# A minibinder for an Alicyclobacillus IPT/TIG protein

The target was an IPT/TIG domain-containing protein from Alicyclobacillus, and the sequence used may represent one domain of it.

Target sequence: MWMLGASLIGHSISGQHVTTPAQSHSGIRATVISSEPSSEIQITLSGTIQNGALVLPVVLTQNVGGHTVTIKGSAMLDTGDQMAVTVDGTALEEAGEIPSNSVTIYGFGGSSQVRQYLDISIAPAQLSDAPFVSNITAYGGEEVIDQAVGGSAAQGTPYVACIGLPVLSQGTLVVHGNRWSWTYTPLM

Starting binder, 68 residues: MDEDYLKIVVDLKKFKRLYKETGYKTFYDNFFFQHALEMLETKLPKLKYGPYSFYEEGDKLIIYVKED

Predicted structure:
């Protein structure tokens, strides 16, 4: 009998040599002696390369005046993007009620204005409690996200975010054949 | 399809060292994983809804989270 907590539903055991010290249980010391011991947690995500792009399902959240706006969708992982995070600002504004939590950056010499979206957090869709960015400022707007994802958007993959090199380089990205994996330490 | 995964790796070295230093080998046998899992569930409450599989490899707890 493993000494796993009853709160874990759907427990299964895989891998070789699933041995636990529980078979040698003596039951004498039931007390936690120290503050909560914490081991470093790392998350590894994996997927396939699709139409030349690394695609990750994500949950994107934004705090707006004490209210949380949440959208789900695909993020492109792009080591060639110098921006940390680019978001689909239109999708955020449609999911939330006006006013949005954004500010306009007025450019000079440029023909378009860029919006910054404040308090953005992004996590894998499969584990929304493990964000890899938290409460950051992202750039957005429909034209901005389209430029960031380029040809991948033209191939019919709608993106809610593009995750650039400044974020990806904080973890370990491996590309081998038609598969990718990315390992990071979650922000908790 | 089944090639996509989410893997969680929990480094148990500090936890194991604490148990060795306290002389609680029996405590390791009976409460070590309970504390590790309680800490993990506190930090990642979504694991309560899994399914997932797990095993110990060296000083690490390896967890694979499966799609619902």
């Amino acid at each position: 009998m493993w000494m796993l907590g009853a709160s874990l539903i759907g427990h299964s055991i895989s891998g070789q040599h699933v041995t636990t010290p529980a078979q040698s249980h003596s039951g004498i010391r039931a007390t936690v002696i120290s503050s909560e011991p914490s081991s470093e947690i790392q998350i590894t995500l994996s997927g396939t390369i699709q139409n030349g792009a690394l695609v990750l399902p994500v949950v994107l959240t934004q705090n707006v005046g004490g209210h949380t706006v949440t959208i789900k969708g695909s993020a492109m992982l792009d080591t060639g993007d110098q921006m940390a995070v680019t978001v689909d600002g239109t999708a955020l504004e449609e999911a939330g009620e006006i006013p949005s939590n954004s500010v306009t950056i007025y450019g000079f010499g440029g023909s378009s204005q860029v919006r910054q979206y404040l308090d953005i957090s992004i996590a894998p869709a499969q584990l929304s409690d493990a964000p890899f960015v938290s409460n950051i400022t992202a750039y957005g707007g429909e034209e901005v996200i389209d430029q960031a994802v380029g040809g991948s958007a033209a191939q019919g993959t709608p993106y809610v975010a593009c995750i650039g090199l400044p974020v990806l380089s904080q973890g370990t990205l491996v590309v081998h054949g038609n598969r990718w994996s990315w390992t990071y330490t979650p922000l908790m | 399809m089944d090639e996509d995964y989410l893997k969680i790796v929990v480094d148990l070295k500090k936890f194991k060292r604490l148990y060795k230093e306290t002389g609680y080998k029996t405590f390791y046998d009976n409460f070590f994983f309970q504390h590790a899992l309680e800490m993990l569930e506190t930090k990642l409450p979504k694991l309560k809804y899994g399914p997932y599989s797990f095993y110990e490899e060296g000083d690490k707890l390896i967890i694979y989270v499966k799609e619902d």

The site centered on the target strand from Ile41 to Ser46, which paired with the binder's first strand. Flanking it were target Arg179 and the loop from Gln126 to Ala130. Every structure and binding outcome here was predicted by computation, and none was measured. Each variant was made from, and compared with, the best design so far, called the parent. All changes were to the binder.

## The first strand and its surroundings

The first variant combined phenylalanine 15 to leucine, tyrosine 24 to alanine and serine 53 to alanine. Helical Phe15 had rested on target Pro37, while the other two had no steady target contact. By the model, this variant was far less likely to bind. No reliable pose emerged, perhaps because removing two aromatic rings weakened the binder's fold.

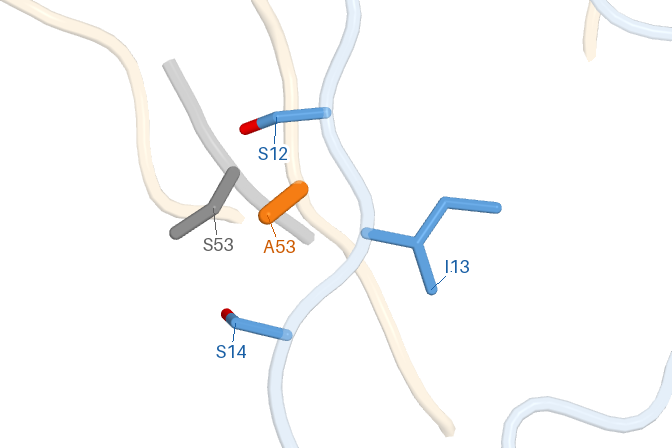
Serine 53 to alanine, overlaid on the parent's pose near target Ser12, Ile13 and Ser14, with the old side chain gray, the new one orange and target residues blue. These views use one predicted model apiece and draw its polar contacts as dashes; the description keeps to bonds found in a majority of the models.

Valine 9 to leucine came with lysine 48 to serine. Val9 had paired its backbone with target Gln42, and helical Lys48 had only grazed target Ile9. Predicted affinity decreased sharply. The model could not place the binder with confidence. Leucine favors strands less than valine does, which may have contributed.

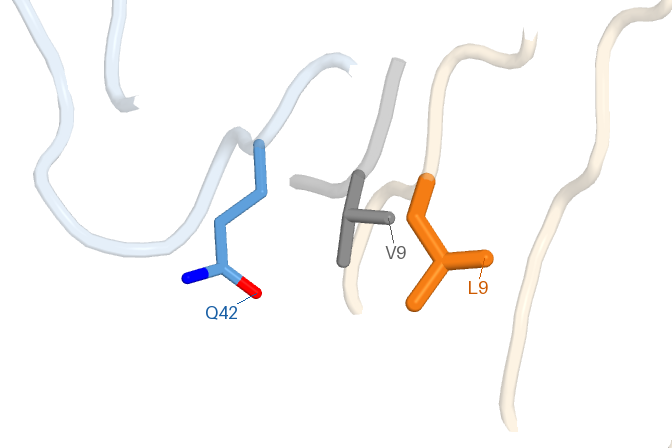
Valine 9 to leucine beside target Gln42.

Next came valine 9 to asparagine, phenylalanine 15 to tryptophan and leucine 37 to glutamine. The old residues had touched target Gln42, Pro37 and Leu8, respectively. The set was predicted to destabilize the complex, and it gave no dependable pose. Asparagine is a poor strand former and glutamine replaced a hydrophobic contact, so several causes were plausible.

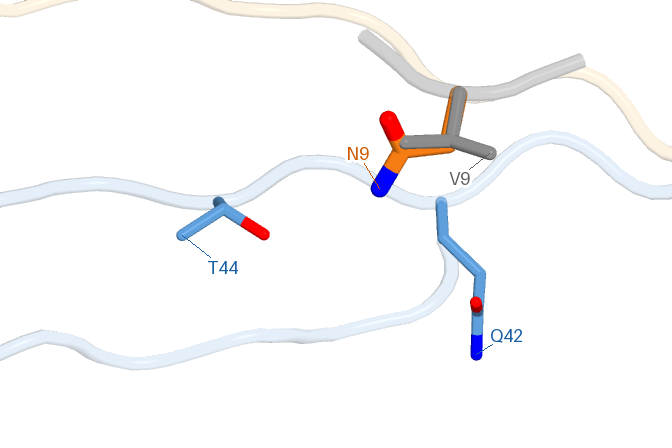
Valine 9 to asparagine, overlaid on the parent's pose near target Gln42 and Thr44.

Tyrosine 5 to serine was tested alone. Tyr5 had lain against target Thr44 and Ser46 and paired its backbone with the latter. Predicted affinity decreased, and the pose became uncertain. Serine can make the same backbone bonds, so the ring's cover of the target strand probably mattered.

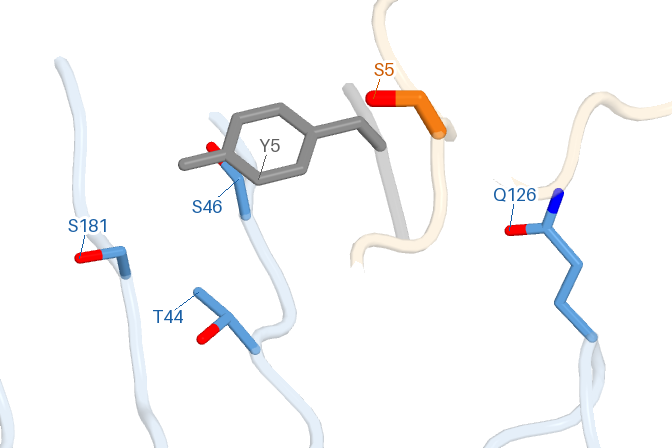
Tyrosine 5 to serine, overlaid on the parent's pose near target Thr44 and Ser46.

## The amino-terminal loop and the helices

Aspartate 4 to phenylalanine was paired with lysine 46 to serine. Loop residue Asp4 had touched target Gly47 and formed a salt bridge with target Arg179. Helical Lys46 had leaned on target Asp129 and made a backbone hydrogen bond to it. The pair was predicted to stabilize the complex, and this variant became the parent.

In a shifted pose, Phe4 nestled among target Leu45, Ser46, Leu56, Pro57, Gln126 and Trp180. Binder Ser46 kept the backbone bond to target Asp129 and added another hydrogen bond. Binder Leu6 also reached target Pro124, and Lys66 bonded to target Gln126. Burying a ring in a largely hydrophobic pocket plausibly outweighed the salt bridge, although neither change was tested alone.

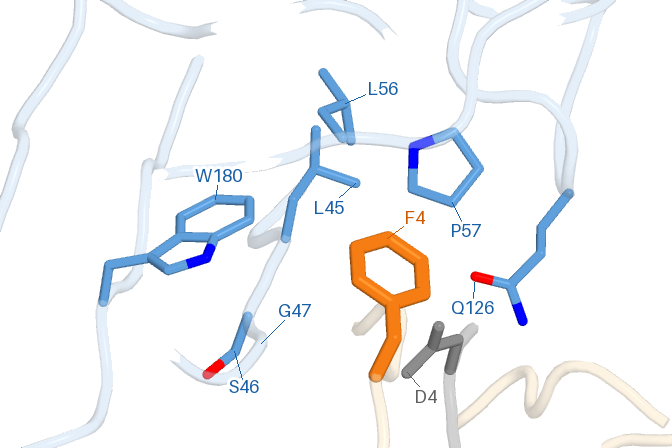
Aspartate 4 to phenylalanine among target Leu45, Leu56, Pro57 and Trp180.

Glutamine 34 to methionine altered a second-helix position with no steady target contact. Predicted affinity was essentially unchanged, and the parent stayed. Met34 met target Ile13, but the pose moved and binder Lys66 lost its bond to target Gln126, possibly offsetting the gain.

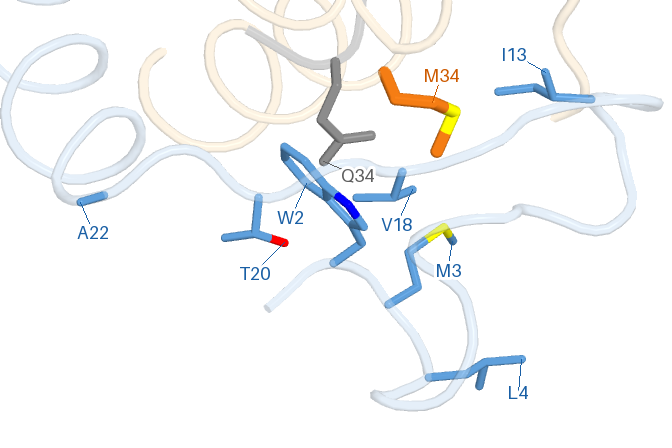
Glutamine 34 to methionine near target Trp2, Leu4 and Ile13.

Lysine 43 to proline replaced a residue at the end of that helix that had rested on target Met188. The model judged binding much less likely and found no convincing pose. Proline lacks an amide hydrogen and restricts the backbone, so it probably distorted the helix.

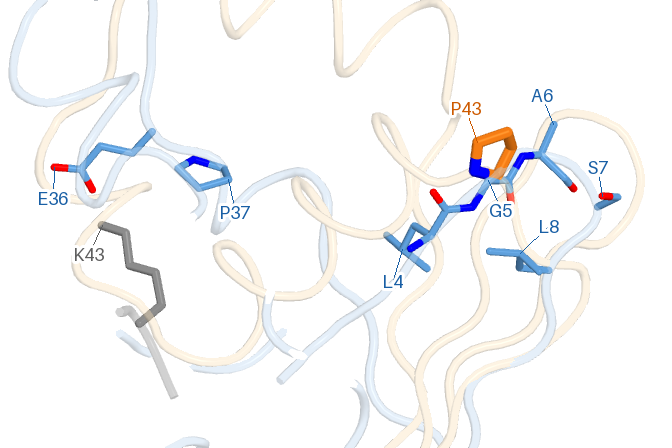
Lysine 43 to proline, overlaid on the parent's pose near target Leu8, Glu36 and Pro37.

Glutamate 3 to aspartate shortened a loop residue that had only brushed target Ser46 and Arg179. The complex was predicted to be about as stable as before, so the change was not kept. Asp3 made a backbone hydrogen bond to target Arg179 in a shifted pose, a contact that needs no particular side chain.

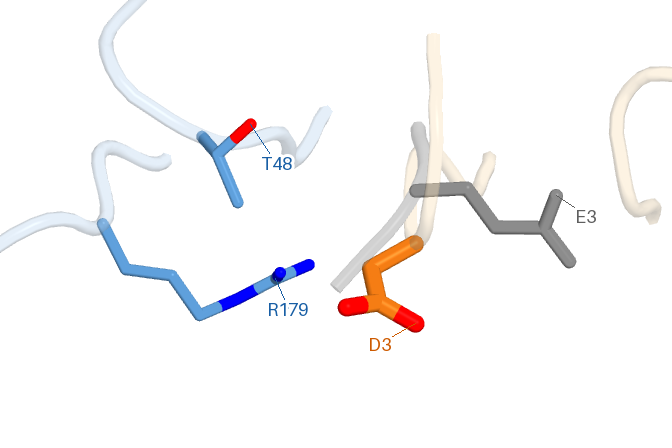
Glutamate 3 to aspartate near target Thr48 and Arg179.

## The paired strand and neighboring contacts

Leucine 6 to phenylalanine, lysine 14 to tryptophan and glutamate 38 to valine were made together. Leu6 had sat among target Ile43, Leu45, Pro124 and Leu127. Helical Lys14 had a salt bridge with target Glu40 and a hydrogen bond to target Ser39, while Glu38 had no lasting contact. Predicted affinity fell steeply, with no trustworthy pose. A rigid ring at position 6 or the missing charge pair could have been responsible.

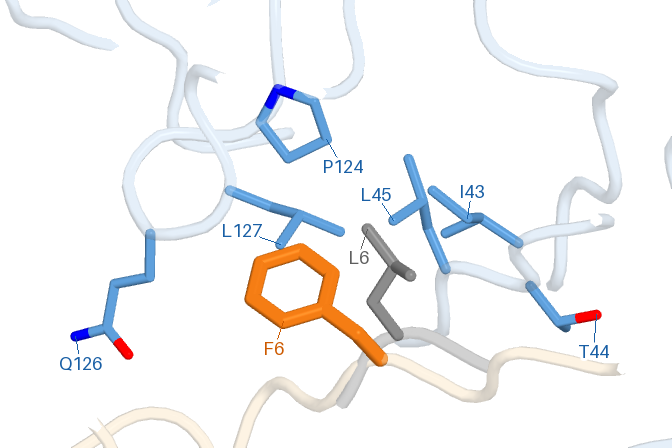
Leucine 6 to phenylalanine among target Ile43, Leu45, Pro124 and Leu127.

Valine 9 to threonine revisited the residue paired with target Gln42. This variant was more likely to bind, by the model, and became the parent. Thr9 kept the backbone pairing. As the pose adjusted, binder Met39 and Lys43 reached target Ile33, while binder residues 65 to 67 left target Gln126. Threonine retains valine's strand-favoring beta branch, unlike leucine and asparagine, but the contacts did not explain its advantage over valine.

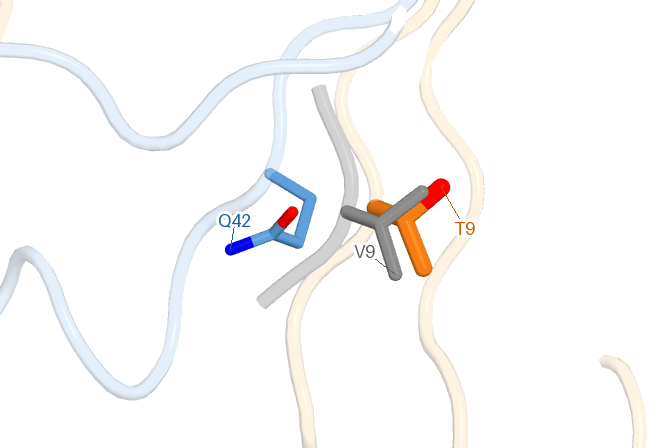
Valine 9 to threonine beside target Gln42.

Leucine 44 to isoleucine accompanied tyrosine 64 to glutamate. Loop residue Leu44 had touched target Asp129 and Met188, and Tyr64, in the third strand, had no steady partner on the target. Together they were predicted to destabilize the complex. Ile44 traded target Asp129 for Leu127, binder Lys43 lost target Ile33 and Met188, and Glu3 lost its bond to target Arg179. The altered branching may have displaced the loop, or Glu64 may have weakened the binder's sheet.

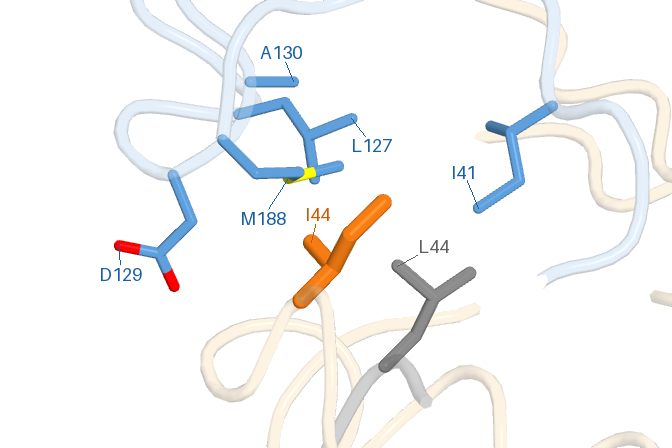
Leucine 44 to isoleucine near target Leu127, Asp129 and Met188.

Another variant joined glutamate 3 to tyrosine, isoleucine 8 to valine and glutamate 41 to leucine. Glu3 had a backbone bond to target Arg179, Ile8 lay against target Ile43 and Leu127, and helical Glu41 had no steady contact in this parent. Predicted affinity decreased. Tyr3 kept the bond and Leu41 found no partner, but Val8 no longer reached target Leu127. Binder Met39 and Lys43 left target Ile33, with Lys43 gaining a salt bridge to target Glu40. Lost hydrophobic packing was a plausible cause.

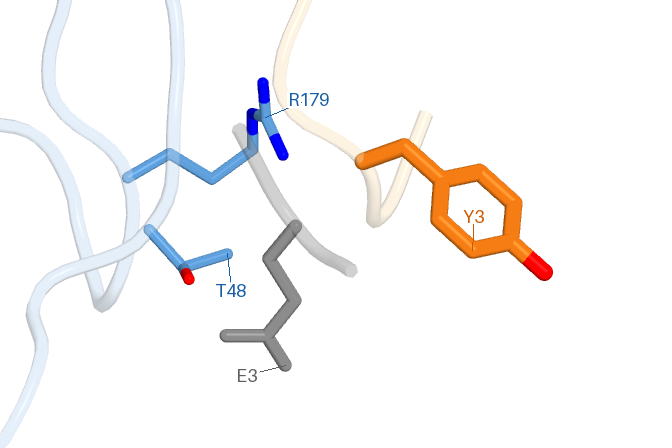
Glutamate 3 to tyrosine near target Thr48 and Arg179.

Threonine 42 to lysine changed a second-helix residue with no persistent target contact. By the model, binding was about equally likely, and the parent was retained. Lys42 found no partner either. The binder gained contacts with target Ile28 and Gln126 and lost those with Ile33, apparently an even exchange.

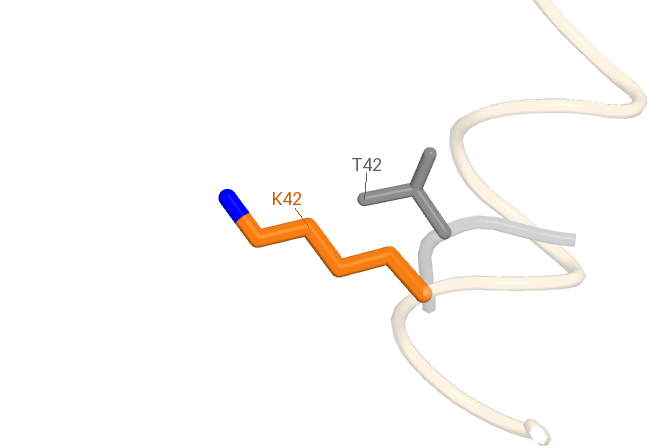
Threonine 42 to lysine, with the parent overlaid on the new pose and no target residue close enough to draw.

## The strand's side chains and the outer loops

Leucine 6 to arginine was combined with tyrosine 64 to tryptophan. Leu6 had contacted target Ile43, Leu45, Pro124, Gln126 and Leu127, whereas Tyr64 had no steady contact. The variant was predicted to destabilize the complex severely, and no pose was credible. A charge in that hydrophobic groove was the likelier cause, though it was not isolated.

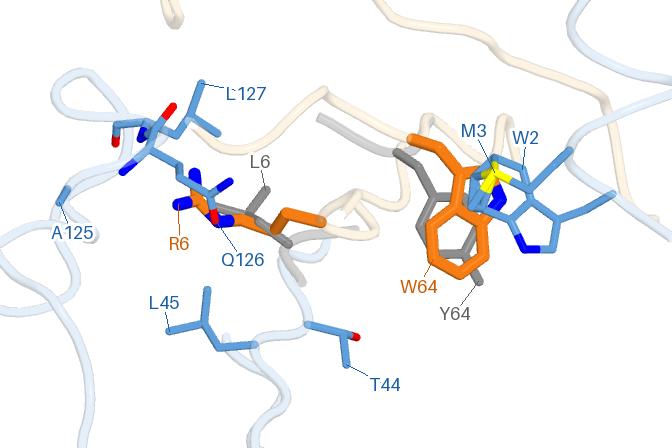
Leucine 6 to arginine and tyrosine 64 to tryptophan, overlaid on the parent's pose near target Trp2, Leu45 and Leu127.

Tyrosine 5 to histidine came with glutamate 41 to histidine. Tyr5 had both paired with and rested on target Ser46, while Glu41 lacked a steady partner. The model rated this variant less likely to bind. His5 kept the backbone pairing but lost the packing, and His41 made no steady contact. Binder Ser46 gained bonds to the backbone of target Ser128 and Asp129, while Lys43 left target Ile33. Like serine, histidine may have covered the strand too little.

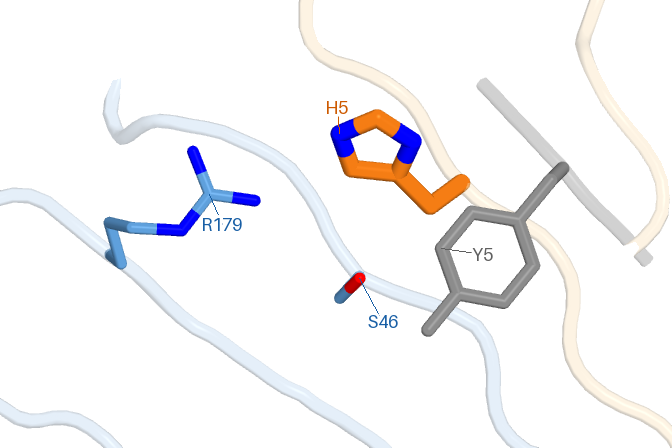
Tyrosine 5 to histidine near target Ser46 and Arg179.

Lysine 7 to valine, lysine 14 to leucine and histidine 35 to asparagine followed. Lys7 had paired with and lain across target Thr44, Lys14 had touched target Glu40, and helical His35 had met target Ile28. Predicted affinity decreased greatly. Val7 kept only the backbone pairing, Leu14 scarcely reached target Glu40, and Asn35 had no steady contact. Binder Tyr5, Leu6 and Lys43 also shed contacts, suggesting that the shorter side chains loosened the whole interface.

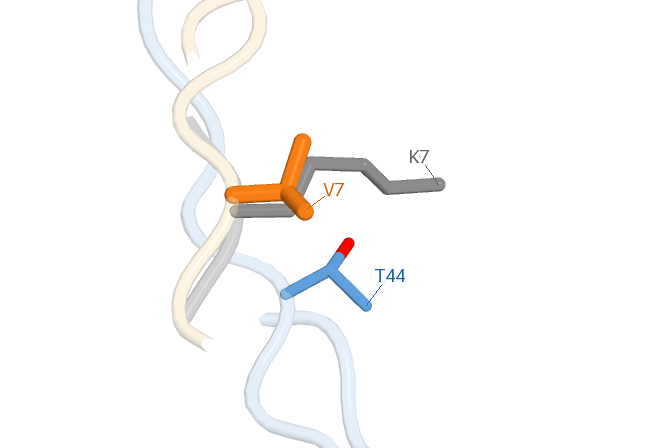
Lysine 7 to valine beside target Thr44.

Tyrosine 5 to histidine returned, now with leucine 6 to tyrosine and glutamate 41 to lysine. Tyr5 had covered target Ser46, Leu6 had filled the groove, and Glu41 had no steady contact. The combination was predicted to destabilize the complex. His5 again lost its packing, Lys41 found no partner, and binder Glu3 let go of target Arg179. Tyr6 bonded to the backbone of target Gln126 but lost target Ile43. The groove could thus admit a ring, though perhaps with a poorer fit.

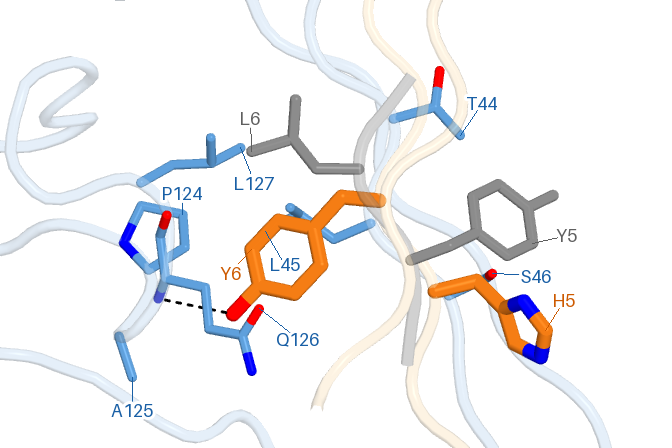
Leucine 6 to tyrosine and tyrosine 5 to histidine near target Leu45, Ser46, Gln126 and Leu127.

Leucine 6 to isoleucine was made with lysine 43 to arginine and glycine 50 to leucine. Leu6 had occupied the groove, Lys43 had touched target Ile33 and Met188 and bonded to the backbone of Ile33, and loop residue Gly50 had no steady contact. Predicted affinity increased, and the variant became the parent.

In the shifted pose, Ile6 touched only target Leu45 and Leu127. Arg43 formed a salt bridge with target Glu36 and rested on Ser38, and Leu50 made a backbone bond to target His17. Binder Tyr19 took over from Met39 on target Ile33, and Phe4 left target Gln126. The new polar contacts or isoleucine's strand preference may have helped, but their shares could not be separated.

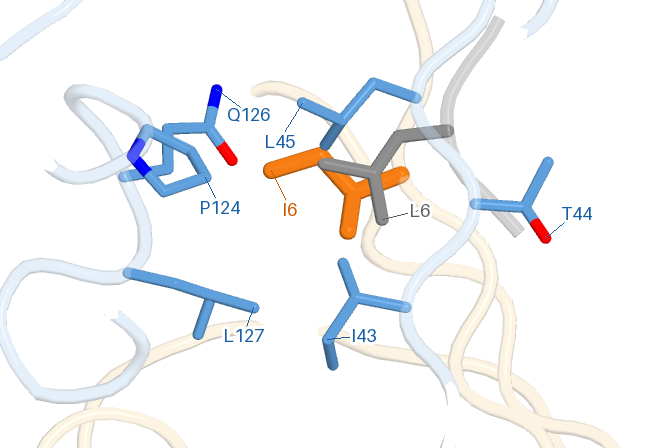
Leucine 6 to isoleucine near target Ile43, Leu45 and Leu127.

## What the target asks of a binder

That variant was the best overall, with a confidently modelled interface and predicted affinity far above the start. It carried Phe4, Ile6, Thr9, Arg43, Ser46 and Leu50.

Final binder: MDEFYIKITVDLKKFKRLYKETGYKTFYDNFFFQHALEMLETRLPSLKYLPYSFYEEGDKLIIYVKED

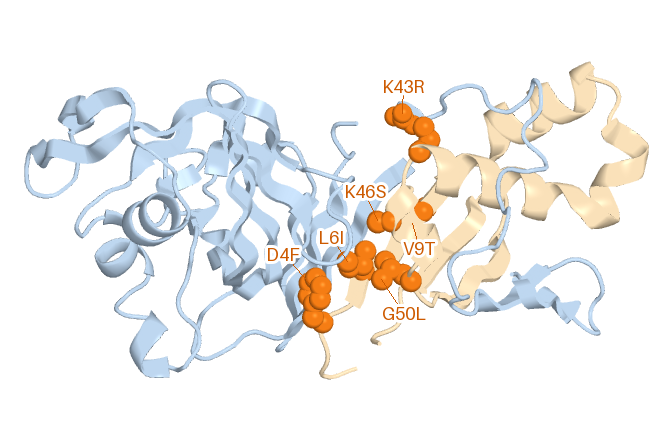
The final complex, with the target pale blue, the binder pale orange and side chains that differ from the start as orange spheres.

The predictions favored a binder strand pairing through positions 5, 7, 9 and 11 with target Ser46, Thr44, Gln42 and Glu40. Along it they favored a large ring at 5, a long side chain at 7 and threonine at 9. On the hydrophobic side, the best design placed an aromatic residue at 4 against target Leu45, Leu56, Pro57 and Trp180, and branched aliphatic residues at 6 and 8 against target Leu127.

Further out, the favored design used arginine at 43 for target Glu36, leucine at 44 for target Met188 and a small hydrogen-bonding residue at 46 for target Asp129. Binder Phe15, Tyr19 and Tyr24 gathered on target Ile33. Binder Tyr52, Phe54 and Glu56 paired with target His17, Gly15 and Ile13, a second seam whose residues were never varied.

The predictions argued most directly against proline at 43 and serine at 5. From combined changes, they also cautioned against a charge or ring at 6, smaller residues at 7 or 8, leucine or asparagine at 9, and giving up Lys14 near target Glu40.